Engineer: The site on Swi5-dependent recombination DNA repair protein 1 from Amphibalanus amphitrite is largely helical and hydrophobic, with a tryptophan and a few charged side chains. How does a minibinder cover that greasy surface while accommodating the charges?

The target sequence is: MQVLALICFAGSLMLARAQHSLPELARLTGCWREAAQQALAELQQRLEARGQPTDMAQLLRHLGIDPHLVRYDTEEQEFLPPNGT

The starting binder is: QEVAENAREMWNIPAAAARIWMELGDPDDEELFDALVAAWEVASQDVLDFLAAELRSRGGGGDDDEDLEELLRELEPRRRAFLEEFRERRRRR

Modelled complex:
């Protein structure tokens, strides 16, 4: 529920009040990337709890998600900050 | 070009989030599924609105605008297909 609340906050409230501009689009993209990172971490944790420990890089491949898209560092095995850089 | 790159990310990241939540979500948790669909519907419409506003701002006839117009034409049917898929899954529950 908390991850979903973040998605609704980023998608519905912020854009309805803001001008459609490149900086605002980048900010919303960061909010959605953070939500995706949280959802991936929750999915991995649930699989581990069910006796199916899954590497995050393997999970991303299964879902068809480019690690760069969600800013996952496959060498350090950790997520980078959701805002670009 | 920078606008197109940001629009693609704004589209691809929420689509990825929606796909992850479909894998994560308990089939019996209809409240989470409904909230995810509503959030995705808003996010996908925001991308379409952004592209449409950008095309109007640029005058709508330039060569650079052709890439944005083609992207907008591609994303609209994808949005409808995703919403229909979500609606189908809800009916089967």
């Amino acid at each position: 529920m908390q991850v979903l609340a973040l998605i609704c906050f980023a998608g519905s409230l912020m854009l309805a009040r803001a001008q459609h501009s490149l900086p605002e689009l980048a900010r919303l993209t960061g909010c959605w990337r953070e939500a995706a990172q949280q959802a991936l971490a929750e999915l991995q944790q649930r699989l581990e709890a069910r006796g199916q420990p899954t590497d995050m890089a393997q999970l991303l491949r299964h879902l068809g998600i480019d690690p760069h898209l969600v800013r996952y560092d496959t060498e350090e095995q950790e997520f980078l900050p959701p805002n670009g850089t | 070009q920078e606008v197109a790159e940001n629009a693609r990310e704004m589209w691809n990241i929420p689509a990825a989030a929606a796909r992850i939540w479909m894998e994560l979500g308990d089939p019996d948790d209809e409240e989470l599924f409904d909230a995810l669909v509503a959030a995705w519907e808003v996010a996908s419409q925001d991308v379409l609105d952004f592209l449409a506003a950008e095309l109007r701002s640029r005058g709508g006839g330039g060569d650079d605008d052709e890439d944005l117009e083609e992207l907008l034409r591609e994303l609209e049917p994808r949005r409808r297909a995703f919403l229909e898929e979500f609606r189908e899954r809800r009916r089967r529950r």

Analyst: Its first helix lies along the target from Leu22 past Trp32 to Arg46, with the second helix alongside. All structures and outcomes here are computed predictions, with no measurements behind them.

Engineer: The binder's Pro14, in the first helix, rests on target Trp32. Does Pro14Ala tighten or loosen the modelled complex?

Analyst: It tightens it, and becomes the current lead. Alanine keeps the Trp32 contact, and binder Ile13 gains target Val70. Restoring the backbone NH that proline lacks probably steadies the helix.

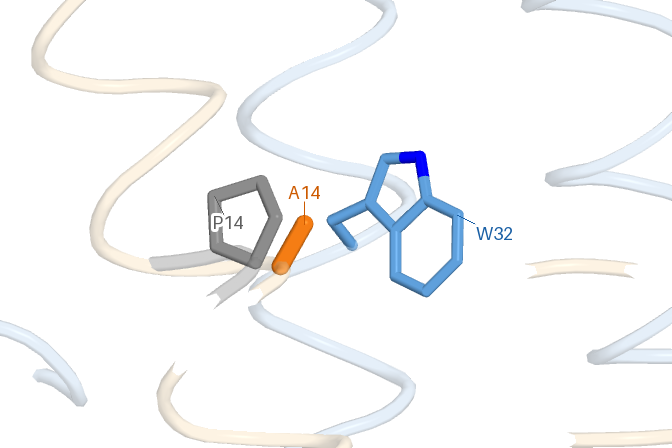
Pro14Ala beside target Trp32, with the old side chain gray, the new one orange and target residues blue. Dashes in these pictures mark polar contacts in a single prediction; the text goes by what most predictions agree on, which may be fewer bonds.

Engineer: Binder Glu9 touches target Thr29 and forms a salt bridge with Arg33. Is Glu9Arg a stronger or weaker candidate?

Analyst: Neither; it is predicted to be equivalent, so Glu9 stays. Arginine keeps Thr29 but puts like charge near Arg33, and the pose shifts. The bridge appears dispensable.

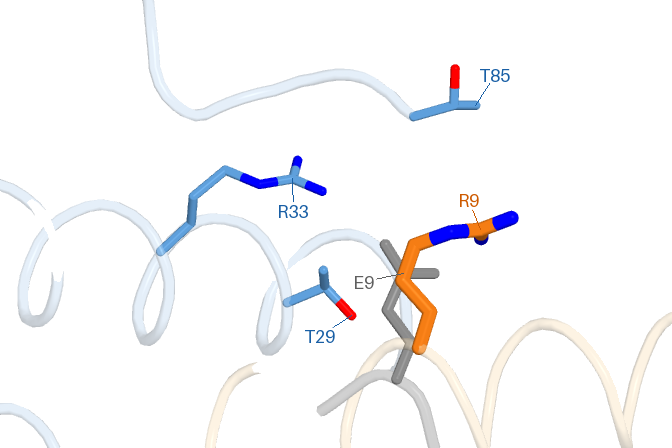
Glu9Arg with target Thr29 and Arg33.

Engineer: Asp46, in the binder's second helix, lies against target Ala16. Would Asp46Ala be preferred over the current lead?

Analyst: Yes, it is predicted to bind better and is carried forward. Alanine meets target Leu15. Removing a carboxylate from nonpolar surroundings may help, as may alanine's preference for helices.

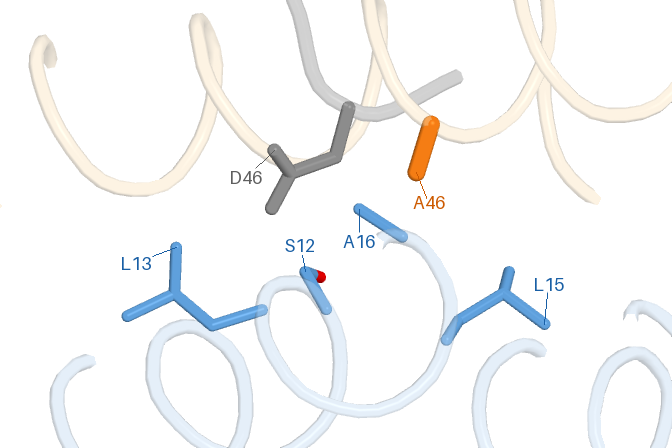
Asp46Ala with target Leu15 and Ala16.

Engineer: Binder Ile20 sits among target Ala36, Ala39, Leu40 and Ile65. Tell me whether Ile20Arg leaves binding better or worse.

Analyst: Far worse in the prediction, with no reliable placement of the binder. This hydrophobic patch probably cannot accommodate a long, charged side chain.

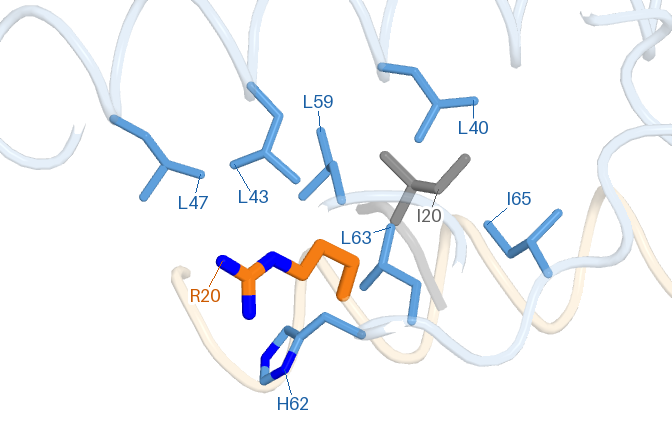
Ile20Arg with target Leu40, Leu43, Leu63 and Ile65.

Engineer: Binder Ala43 touches target Trp32 from the second helix. With Ala43Asp, would binding suffer?

Analyst: No, it is expected to hold steady, and alanine stays. Aspartate hydrogen-bonds to Trp32, but binder Met10 and Trp21 lose that ring, perhaps cancelling the gain.

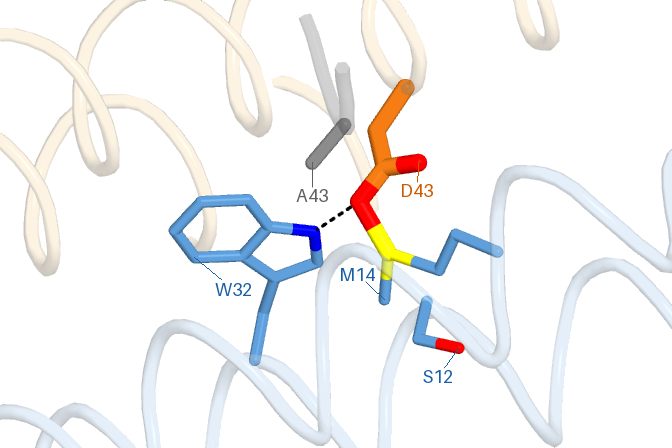
Ala43Asp with target Met14 and Trp32.

Engineer: Binder Ile13 touches target Trp32, Arg33, Leu69 and Val70; Ile20 fills its patch; Leu24 meets Ala39, Glu42, Leu43 and Arg46; Phe82 has no lasting contact. How would you classify Ile13Val+Ile20Leu+Leu24Val+Phe82Leu?

Analyst: Neutral for predicted affinity, so it is not adopted. The pose shifts: Val13 trades target Val70 for Thr29, Leu20 keeps the same partners, and Val24 loses Ala39. Similar hydrophobic side chains seem tolerated.

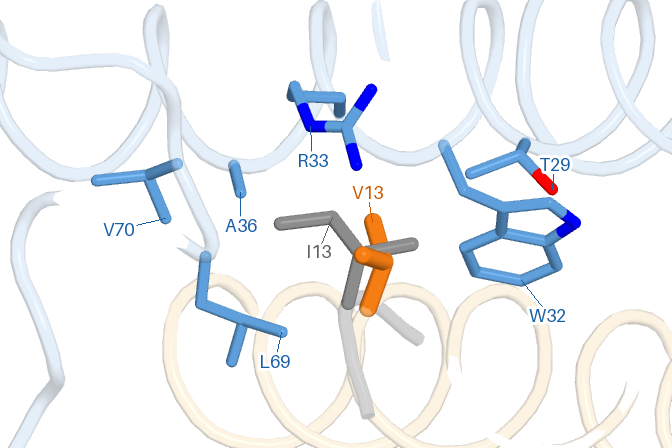
Ile13Val with target Thr29, Trp32, Arg33 and Leu69.

Engineer: Binder Asn6 lies on target Leu22 and Leu25. Does Asn6Asp tighten or loosen the complex?

Analyst: Neither; modelled binding is about unchanged, and Asn6 remains. Aspartate keeps only Leu22. Near the end of the interface, its charge may stay solvated.

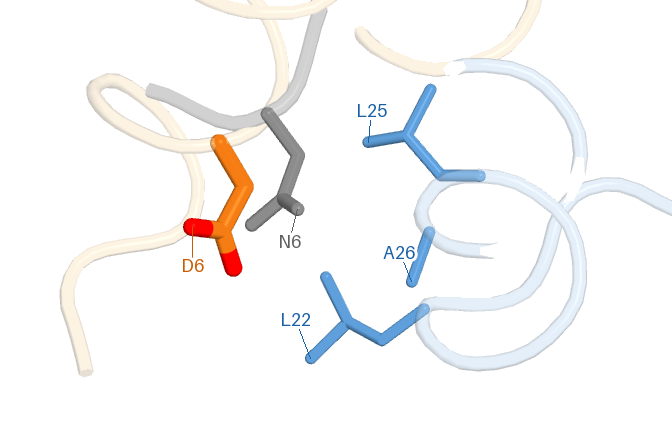
Asn6Asp with target Leu22 and Leu25.

Engineer: Binder Ala35 has no stable target contact, while Ile13, Ile20 and Leu24 line the target as before. Is Ile13Val+Ile20Leu+Leu24Val+Ala35Arg stronger or weaker?

Analyst: Stronger, the prediction suggests, and all four enter the current lead. Arg35 reaches target Leu4, and Val24 keeps Ala39. Binder Trp21 hydrogen-bonds to the target's Ala35 backbone, as it also does in the Phe82Leu combination. That comparison points toward Arg35, but no variant isolates it.

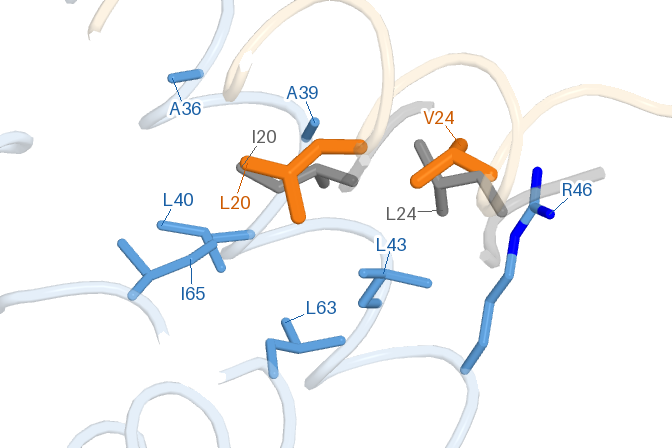
Ile20Leu+Leu24Val with target Ala36, Ala39, Leu40, Leu43 and Arg46.

Engineer: Binder Ala43 still touches target Trp32. In this background, would Ala43Asp be preferred?

Analyst: No; neither is predicted to bind better, so alanine stays. Aspartate again hydrogen-bonds to Trp32 and now touches Leu28. The bond may only repay the cost of shedding water.

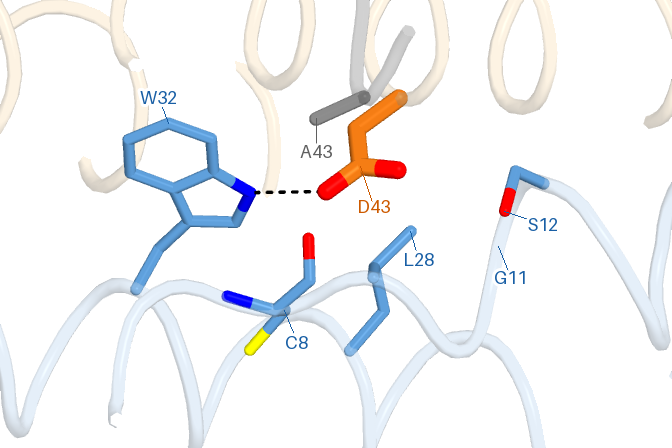
Ala43Asp with target Leu28 and Trp32.

Engineer: Binder Asn12 touches target Leu69, Leu20 occupies its patch, Glu23 grazes Leu43, and the binder's Leu32 meets target Leu4. Is Asn12Tyr+Leu20Val+Glu23Phe+Leu32Ile better or worse?

Analyst: Worse, as computed, and it is dropped. Tyr12 keeps target Leu69 and Phe23 covers Leu43 and Leu63, but Val20 loses Ala36 and Ile65, and Ile32 moves to Gln2. Valine may underfill the patch, though the blame cannot be separated.

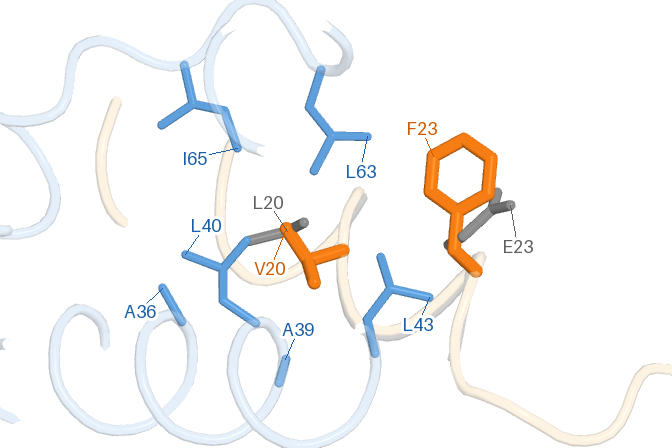
Leu20Val+Glu23Phe with target Ala36, Leu40, Leu43, Leu63 and Ile65.

Engineer: Binder Val3 touches target Leu22; Met10 covers Leu25, Leu28 and Thr29; Ala14 meets Trp32; and loop residue Asp29 has no regular partner. Would binding suffer with Val3Leu+Met10Ala+Ala14Met+Asp29Pro?

Analyst: Yes, predicted binding suffers badly, and no dependable pose emerges. Methionine at 14 could crowd Trp32, or proline could distort the loop; the cause is unresolved.

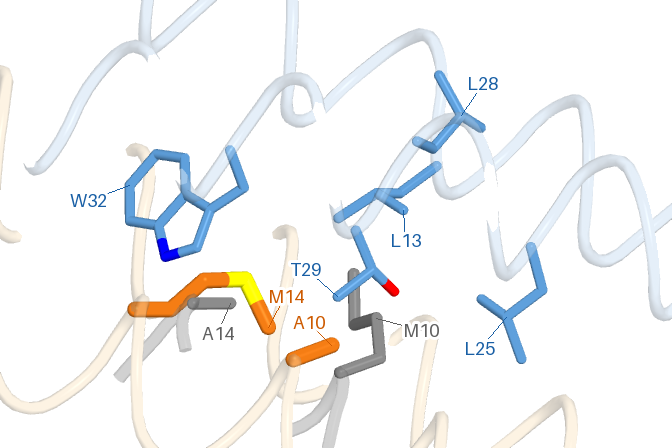
Met10Ala+Ala14Met with target Leu25, Leu28, Thr29 and Trp32.

Engineer: Binder Ala17 nestles against target Trp32, Ala35 and Ala36. The binder's Glu23 brushes target Leu43, its Leu36 brushes Ile7, and its Ala39 touches Ile7 and Trp32. Classify Ala17Ile+Glu23Gln+Leu36Val+Ala39Glu.

Analyst: Strongly affinity-reducing in the model, which finds no convincing arrangement. Added bulk at 17 and charge at 39, both beside Trp32, are plausible causes.

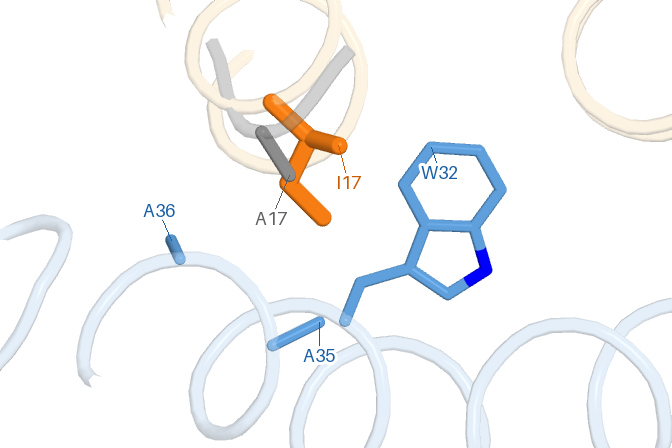
Ala17Ile with target Trp32, Ala35 and Ala36.

Engineer: Binder Asn6 touches target Leu22, while Met10, Leu20 and Ala39 keep the partners already described. Does Asn6Ala+Met10Ala+Leu20Ile+Ala39Leu tighten or loosen the complex?

Analyst: It loosens the predicted complex and is set aside. Ala6 makes only glancing contact, Ala10 retains just Leu25, and Ile20 keeps the patch. Binder Leu39 leaves target Trp32 for Ala5 and Phe9, and binder Trp40 loses the ring too. Disturbed packing there may contribute.

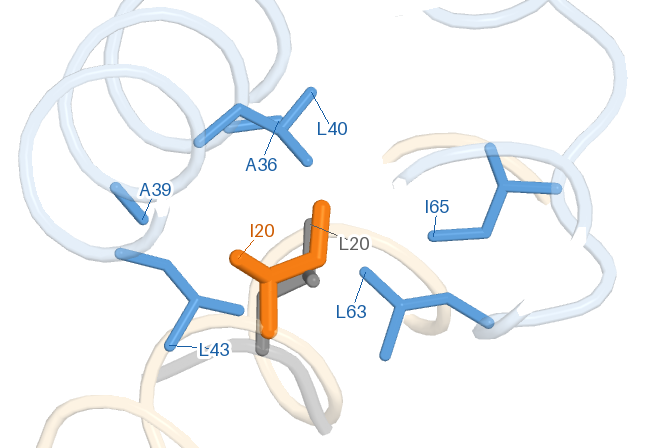
Leu20Ile with target Ala36, Ala39, Leu40 and Ile65.

Engineer: Take binder Ala17 alone, against target Trp32, Ala35 and Ala36. Is Ala17Glu stronger or weaker?

Analyst: Much weaker, by prediction, with no trustworthy pose. The helices probably approach too closely here for a larger, charged side chain.

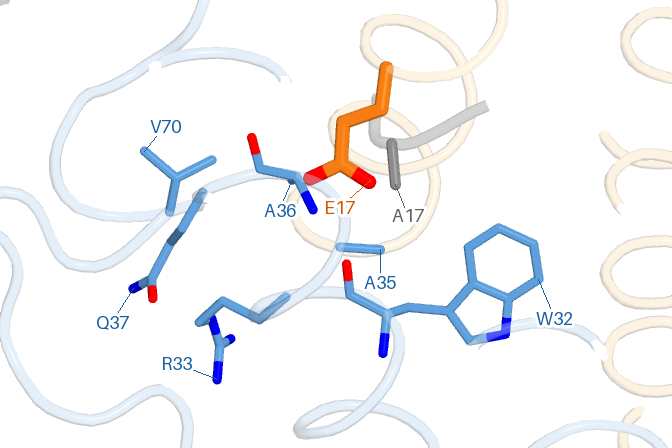
Ala17Glu laid onto the earlier design's pose, with target Trp32, Ala35 and Ala36.

Engineer: Binder Ala46 now only skims target Met14. Would Ala46Leu be preferred?

Analyst: No; computed binding is similar, and alanine remains. Leucine reaches target Arg17. The earlier gain here may reflect losing aspartate more than any particular packing.

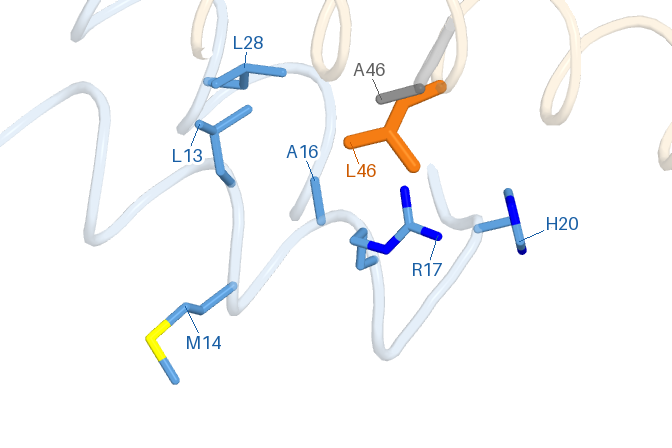
Ala46Leu with target Met14 and Arg17.

Engineer: Binder Met10 covers target Leu25, Leu28 and Thr29, and binder Ala16 grazes Leu69. Asp65 and Glu76, in the third helix, make no consistent contact. Is Met10Ala+Ala16Leu+Asp65Gly+Glu76Arg better or worse?

Analyst: Better in the prediction, and it becomes the current lead. Ala10 keeps only Leu25, while Leu16 reaches target Ile65; Gly65 and Arg76 stay off the interface. The new hydrophobic contact could help, as could the reduced negative charge, but credit belongs to the set.

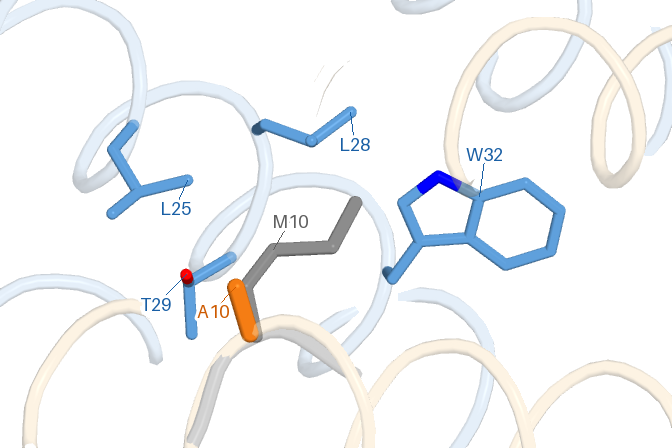
Met10Ala with target Leu25, Leu28, Thr29 and Trp32.

Engineer: Binder Ala17 still faces target Trp32, Ala35 and Ala36; Leu20 touches Ala36, Ala39 and Leu40. The binder's Leu32 meets target Leu4, and its Ala39 meets Trp32. Would binding suffer with Ala17Arg+Leu20Ala+Leu32Phe+Ala39Tyr?

Analyst: Yes, severely, according to the model, which cannot settle on a pose. Enlarging two small residues beside Trp32 while shrinking Leu20 probably spoils the fit, though their separate effects are unknown.

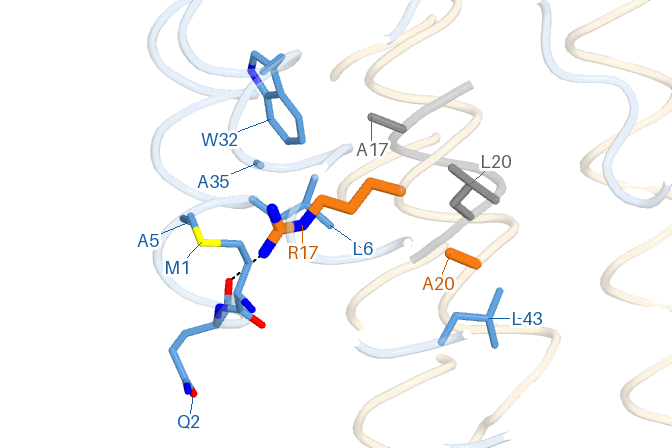
Ala17Arg+Leu20Ala with target Trp32, Ala35 and Leu43.

Engineer: Binder Val3 now has no persistent target contact. How does Val3Leu classify?

Analyst: Neutral for predicted affinity, so valine stays. Leucine reaches target Leu22, but this peripheral contact seems to add little.

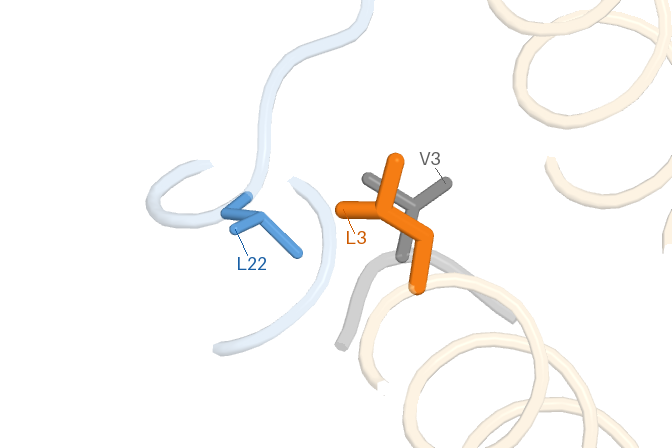
Val3Leu with target Leu22.

Engineer: Which design comes out best overall?

Analyst: The current lead, predicted to bind far better than the start. It carries Met10Ala+Ile13Val+Pro14Ala+Ala16Leu+Ile20Leu+Leu24Val+Ala35Arg+Asp46Ala+Asp65Gly+Glu76Arg.

Its sequence is: QEVAENAREAWNVAALAARLWMEVGDPDDEELFDRLVAAWEVASQAVLDFLAAELRSRGGGGDDGEDLEELLRELRPRRRAFLEEFRERRRRR

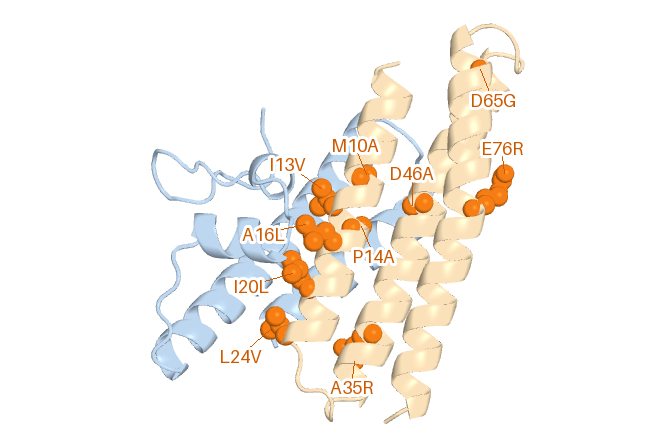
The final complex, with the target pale blue, the binder pale orange and side chains that differ from the start as orange spheres.

Engineer: What does this target want from a binder?

Analyst: The predictions favor small side chains around target Trp32: alanine at binder positions 14 and 17, and probably 39. They favor medium hydrophobic residues along the first helix, with Val13 against target Trp32 and Leu69, Leu16 against Ile65, leucine or isoleucine at 20 against Ala36, Ala39 and Leu40, and Val24 against Leu43. Binder Trp21 adds packing and a hydrogen bond to the target backbone, and Phe50 covers target Leu22 and Leu25, though neither is varied here.

They argue against charge at binder positions 17 and 20, proline at 14 and aspartate at 46, and less certainly against bulk at 17 or 39 and shrinking residue 20. An extra hydrogen bond from position 43, or longer reach from 3 or 46, brings no clear predicted gain.